User: The target is the putative phage metallopeptidase domain-containing protein from Tuwongella immobilis.

Target sequence: MDGIEVCTRKNRPDLYEMLKDLIAKHHAHLCEADIVICFNFNWKPDSDGHLKLVEVTRASAVTQCLSAIRVDLIITLNQQHFEKMDDTQKRACLDEALCRCKERQDQSGRTIGYRVSKIDFCGMMENIKRFGPWQTTLKTVQRLLNAEEEPGLFDAVSEEIADAEYELSESATIPMLPEGQSS

Starting minibinder: SKFEKEYKKVQKFFQNSAQQLVDYLYELENEDDEDEKEEIRQKIDNTLDDLQFDMQDMEELLEVMEYLEKAQN

Co-folded model of the target and the binder:
């Protein structure tokens, strides 16, 4: 493969465990999807300095016919940059690809395949610097980022109380909420 | 062949999506609420994307099947 390596559950069990965990926690609609992870070694910054880190595509019908395994979706990672990411960044990178994956359903609501959606927004940094969040989507992004940085006092108190009650029950606590958001 | 089986499968998906498009266009014509209309337009866009993908799949499958037939002759 010219600069593309297929990751298997044998050679990269860590990636597929991460994928499984993300699907279980955030993307239950993908639990039956057959997802293959690949590394691309050839992605370099373009002439404007922009670098592709992750791509998701639907497996074509020809690919399905030629593949020894069933494949619905292919997530391709920039090998050089992905490997340098910490665990949180790696999870965020994979999650972004998963956010684009949607079910394709027939008239009865049965899943017959998958679709890769468009990104939520794109923009020019110079424009945003000049005019701020002038679009509805940009205003939503601003609200999401502000909530992350300065959670409400009531929300912080509620989380602390829930943690204390859980510890008193002598059960192992798996934080249900924003473990990654605080990091 | 497995390519012919896959072609018929994709053709069925295309036909289903074509019917979904007709249904969504009817829903859009009969909806008055602008927020609901926008949700329907998004579904229409998704359905058009599915149709385009299915057409590309069928074209590629036909090209492969034609190539394989010529190689055997």
């Amino acid at each position: 493969m010219d600069g593309i390596e297929v990751c298997t559950r044998k050679n990269r069990p860590d990636l597929y465990e991460m994928l499984k965990d993300l699907i279980a926690k955030h993307h239950a609609h993908l639990c039956e999807a057959d997802i293959v992870i690949c590394f691309n070694f050839n992605w370099k910054p373009d002439s404007d300095g922009h670098l592709k880190l992750v791509e998701v595509t639907r497996a074509s019908a020809v690919t399905q016919c030629l593949s020894a395994i069933r494949v619905d979706l292919i997530i391709t990672l920039n090998q050089q940059h992905f490997e340098k990411m910490d665990d949180t960044q790696k999870r965020a990178c994979l999650d972004e690809a998963l956010c684009r994956c949607k079910e394709r359903q027939d008239q009865s609501g049965r899943t017959i395949g998958y679709r890769v959606s468009k990104i939520d927004f794109c923009g020019m940094m110079e424009n945003i610097k000049r005019f701020g969040p002038w679009q509805t989507t940009l205003k939503t992004v601003q609200r999401l980022l502000n909530a992350e940085e300065e959670p409400g006092l009531f929300d912080a108190v509620s989380e602390e109380i829930a943690d204390a009650e859980y510890e008193l029950s002598e059960s192992a606590t798996i934080p249900m909420l924003p473990e990654g958001q605080s990091s | 062949s497995k390519f012919e089986k896959e072609y018929k499968k994709v053709q069925k998906f295309f036909q289903n999506s074509a019917q979904q498009l007709v249904d969504y266009l009817y829903e859009l014509e009969n909806e008055d609420d602008e927020d609901e209309k926008e949700e329907i337009r998004q579904k229409i866009d998704n359905t058009l994307d599915d149709l385009q993908f299915d057409m590309q799949d069928m074209e590629e499958l036909l090209e492969v099947m034609e190539y394989l037939e010529k190689a055997q002759n």

All structures and binding effects here are predicted rather than measured. What does K2Y/D50M/F53Y do in the first round?

Model: K2Y/D50M/F53Y is expected to reduce affinity. The binder's Asp50 forms salt bridges with target Arg58, Arg104 and Arg115, whereas Met50 only rests against the latter two. Binder Tyr2 loses a hydrogen bond to the backbone of target Cys65, while Tyr53 gains one to that of target Val116. Removing a negative charge among three arginines may outweigh new salt bridges elsewhere. The starting design remains the reference.

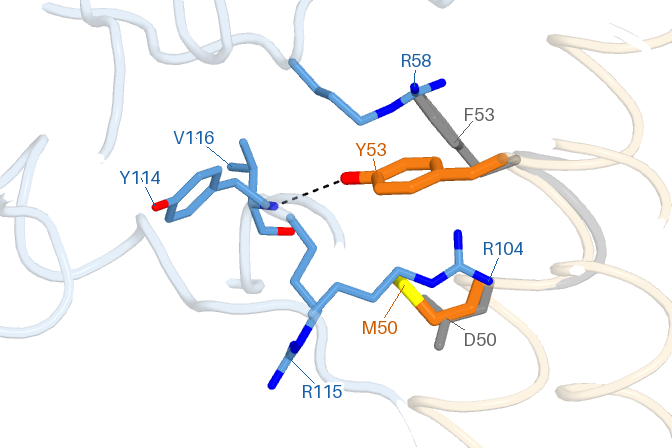
F53Y and D50M are shown near target Arg58, Arg104, Arg115 and Val116, with old side chains gray, new ones orange and target residues blue. Dashes in these pictures mark polar contacts in a single prediction; only those that persist from model to model count as bonds in the text.

User: What about F3V/F13W/S17A?

Model: F3V/F13W/S17A is also expected to reduce affinity. Binder Phe3 lies against target Cys65 and Leu66, but the smaller valine only grazes Cys65. Binder Ala17 lacks the hydroxyl that hydrogen-bonds to target Arg104, while Trp13 keeps the old contacts. The two shortened side chains are plausible causes.

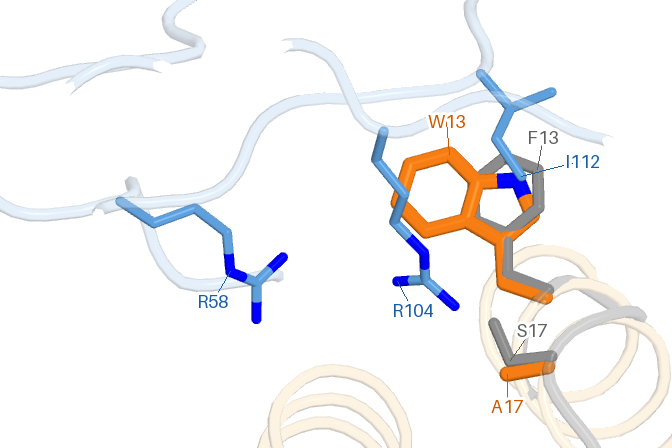
F13W and S17A appear with target Arg58, Arg104 and Ile112.

User: How does N46I/F53L/D54E fare?

Model: Reduced affinity is expected from N46I/F53L/D54E. Binder position 46 loses touch with target Arg115. Leu53 adds contact with target Arg104 and Glu54 keeps its salt bridge there, but binder Phe13 and Ser17 lose their hydrogen bonds to that arginine. The combination may unsettle this polar network.

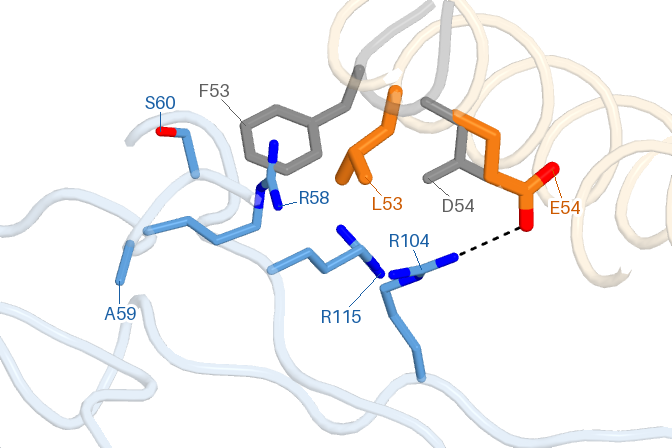
F53L and D54E are drawn beside target Arg58, Arg104 and Arg115.

User: And Q20H/D49A/L61P?

Model: Q20H/D49A/L61P is expected to reduce affinity sharply. The variant cannot be placed reliably, so its contacts are unknown. In the reference, binder Gln20 hydrogen-bonds to the backbone of target Gln105, Asp49 pairs with target Arg58, and Leu61 covers target Ala61 and Val62. Proline could distort the binder's second helix, though its effect is not isolated.

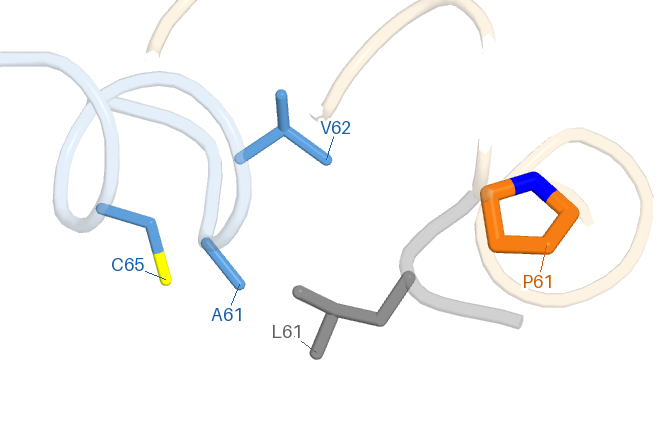
L61P is overlaid on the reference pose near target Ala61, Val62 and Cys65.

User: What happens with F3H/N16Q/F53Y?

Model: F3H/N16Q/F53Y is expected to reduce affinity. Binder His3 retains contact with target Cys65 but loses Leu66, and Gln16 only brushes target Asp106, where asparagine sat closely. Tyr53 still meets target Arg58. Histidine may be too polar for the hydrophobic patch that phenylalanine covers.

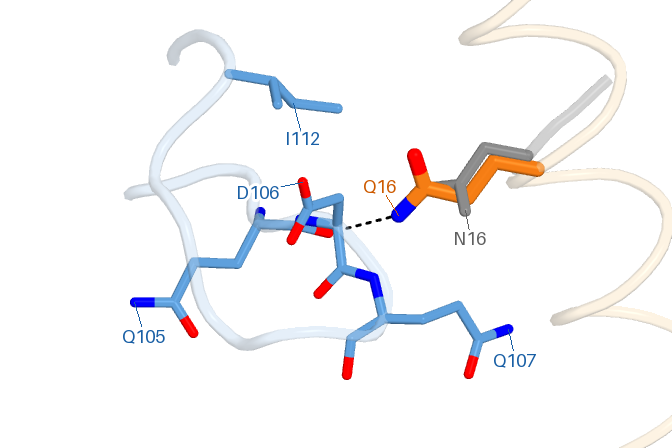
N16Q is shown with target Asp106, Gln107 and Ile112.

User: What does Q15N/N16I/L25Q do?

Model: Q15N/N16I/L25Q is expected to enhance affinity and becomes the reference. Binder Ile16 keeps the contact with target Asp106 and also reaches target Ile112, a suitable partner for a branched hydrophobic side chain. Binder positions 15 and 25 make no lasting target contact before or after, so N16I is the likeliest contributor, although it is not tested alone.

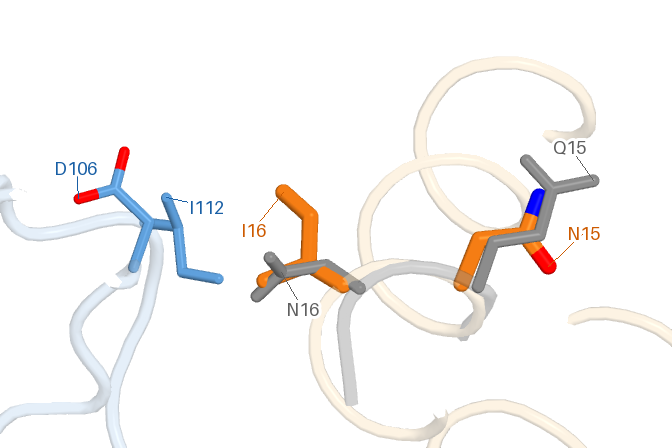
N16I and Q15N appear with target Asp106 and Ile112.

User: On that reference, what about F13M/I16R/V64L?

Model: F13M/I16R/V64L is expected to reduce affinity. Binder Phe13 and Ile16 both lean on target Ile112, and neither replacement does: Met13 meets target Arg104, and Arg16 keeps only target Asp106. Binder Leu64 also makes less contact with target Val62 than valine does. Poorer hydrophobic packing at both sites could explain the result.

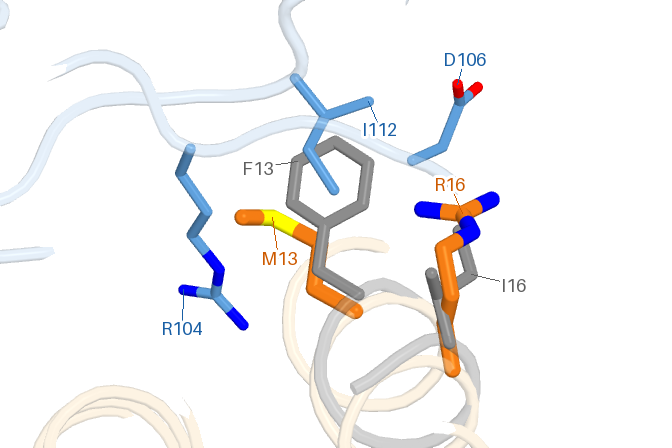
I16R and F13M are drawn with target Arg104, Asp106 and Ile112.

User: How does the round with F13I/D35K/F53T go?

Model: F13I/D35K/F53T is expected to enhance affinity, and all three changes join the reference. Binder Ile13 stays against target Ile112, though its backbone no longer hydrogen-bonds to target Arg104. Thr53 touches target Arg58 as phenylalanine did, suggesting that a ring is unnecessary there. Binder position 35 has no stable target contact in either form. These contacts do not explain the gain.

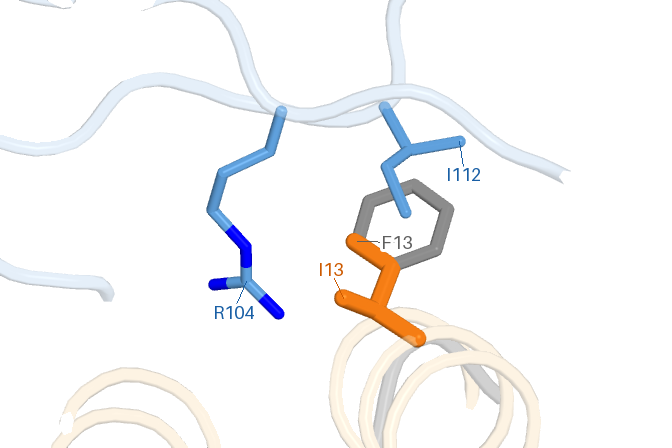
F13I is shown beside target Arg104 and Ile112.

User: What comes of K8P/K9R/Q20M?

Model: K8P/K9R/Q20M is expected to leave affinity about the same, so the reference stands. Binder Met20 trades a hydrogen bond to the backbone of target Gln105 for packing along Gln105, Asp106 and Gln107, perhaps an even exchange. Binder positions 8 and 9 remain without a steady partner on the target.

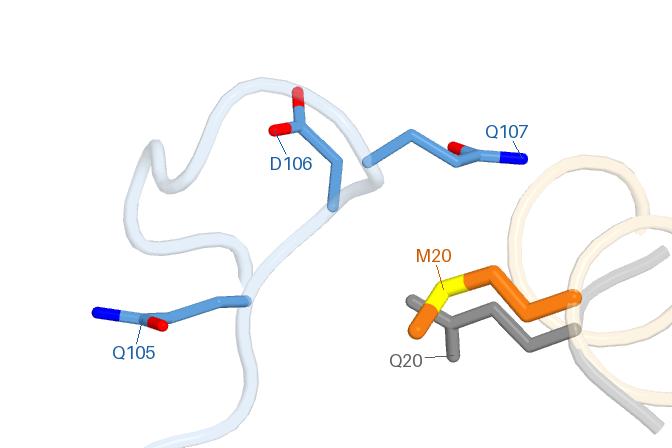
Q20M appears alongside target Gln105, Asp106 and Gln107.

User: And F3M/V10P/Q19N?

Model: A large reduction in affinity is expected from F3M/V10P/Q19N. Binder Met3 preserves contact with target Cys65 and Leu66, while binder positions 10 and 19 lose only glancing contacts with target Ala61 and Gln107, respectively. That hardly accounts for the drop. Proline lacks a backbone amide hydrogen and may disturb the first helix at position 10, even though it seems tolerated at position 8.

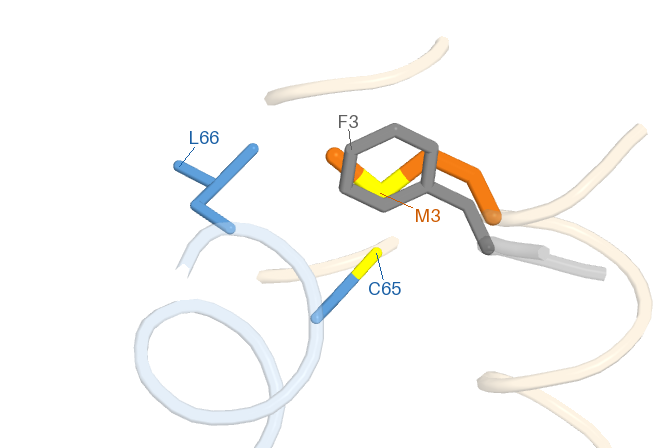
F3M is drawn with target Cys65 and Leu66.

User: What does K2E/F3A/D50E do?

Model: K2E/F3A/D50E is expected to reduce affinity greatly. Binder Glu2 loses the hydrogen bond to the backbone of target Cys65, and Ala3 scarcely reaches that residue and misses target Leu66 altogether. Binder Glu50 retains salt bridges with target Arg104 and Arg115. Uncovering the hydrophobic patch is the most visible explanation, but the longer acid may also carry a cost.

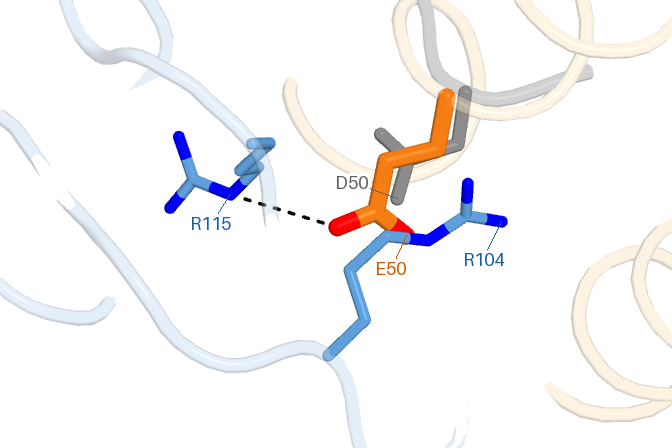
D50E is shown with target Arg104 and Arg115.

User: What about N46A/D50E/L61I?

Model: N46A/D50E/L61I is likewise expected to reduce affinity substantially. Binder Ala46 only skims target Arg115, and Ile61 keeps target Ala61 but loses Val62, so leucine's shape may matter. Binder Glu50 again holds both salt bridges, yet its presence in two large declines leaves it suspect.

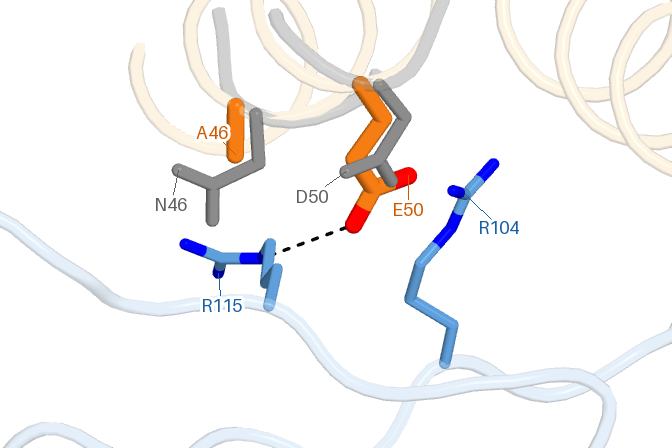
D50E and N46A appear beside target Arg104 and Arg115.

User: How does Q20W/D54E/V64A compare?

Model: Q20W/D54E/V64A is expected to reduce affinity. Binder Trp20 keeps the hydrogen bond to target Gln105 and adds packing against Asp106 and Gln107, while Glu54 still pairs with target Arg104. However, binder Ala64 no longer reaches target Val62, Phe3 loses target Leu66, and Thr53 loses target Arg58. Those losses may outweigh the added surface of tryptophan.

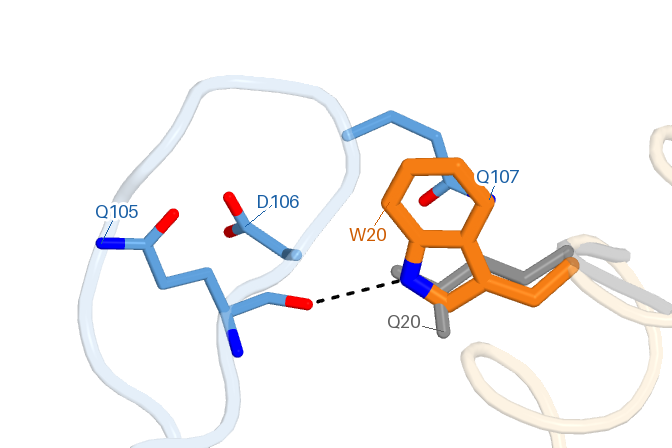
Q20W is drawn near target Gln105, Asp106 and Gln107.

User: What happens with D23W/D50E/L61H?

Model: D23W/D50E/L61H is expected to reduce affinity steeply. No dependable bound arrangement emerges, so only the old contacts offer clues. Binder Asp23 lightly touches target Gln107, Asp50 bridges target Arg104 and Arg115, and Leu61 sits on target Ala61 and Val62. A polar histidine may suit that last surface poorly, but the other changes could share responsibility.

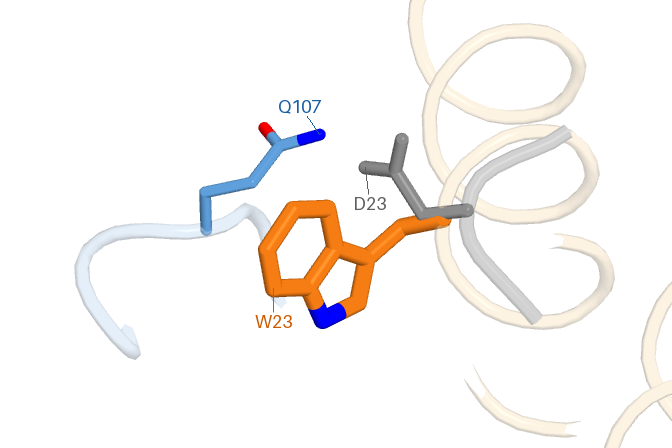
D23W is overlaid on the reference pose beside target Gln107.

User: And E6M/K8P/Q20N?

Model: E6M/K8P/Q20N is expected to enhance affinity, making it the new reference. Binder Met6 gives up contact with target Ala61 but stays on Cys65, where a nonpolar side chain may fit better than glutamate. Binder Asn20 preserves the hydrogen bond to the backbone of target Gln105, and Pro8 has no steady target contact. Binder Lys2 switches from hydrogen bonding to packing against target Cys65. No single change can be credited.

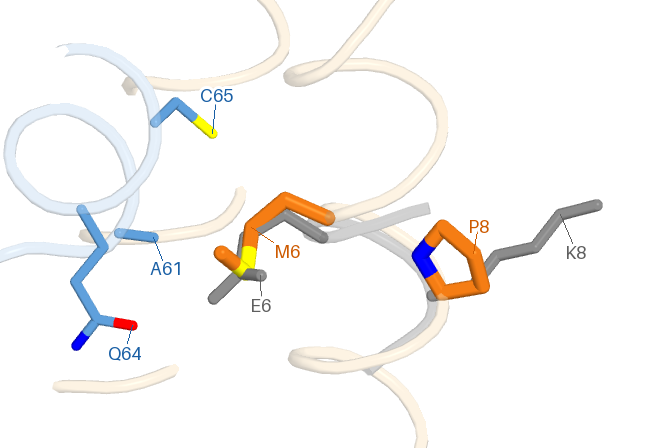
E6M and K8P are shown with target Ala61, Gln64 and Cys65.

User: Which design is best overall?

Model: It is this latest reference, combining Q15N/N16I/L25Q, F13I/D35K/F53T and E6M/K8P/Q20N. Together they are expected to enhance affinity greatly over the start, and the interface is predicted with confidence.

Final sequence: SKFEKMYPKVQKIFNISAQNLVDYQYELENEDDEKEKEEIRQKIDNTLDDLQTDMQDMEELLEVMEYLEKAQN

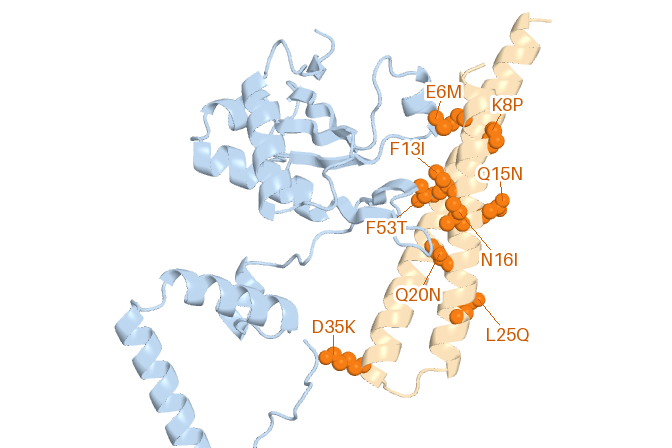
The whole final complex shows the target in pale blue and the binder in pale orange, with side chains that differ from the start as orange spheres.

User: What does this target want from a binder?

Model: The predictions favor hydrophobic cover for the target's helical patch, with binder Phe3 and Met6 around target Cys65 and Leu66, and binder Leu61 and Val64 around target Ala61 and Val62. Binder Ile16 provides similar cover at target Ile112.

They also favor acids facing the target's arginines: binder Asp50 pairs with Arg104 and Arg115, Asp54 with Arg104, and Asp57 with Arg58. Small polar binder residues complete the interface, with Ser17 hydrogen-bonding to target Arg104, Asn20 to the backbone of target Gln105, and Asn46 and Thr53 resting on target Arg115 and Arg58, respectively.

On the binder, the predictions argue against small or polar residues at position 3, proline at 10, lengthening Asp54, and replacing Asn46, Asp50, Leu61 or Val64. Because every round combines changes, these preferences for individual positions remain inferences.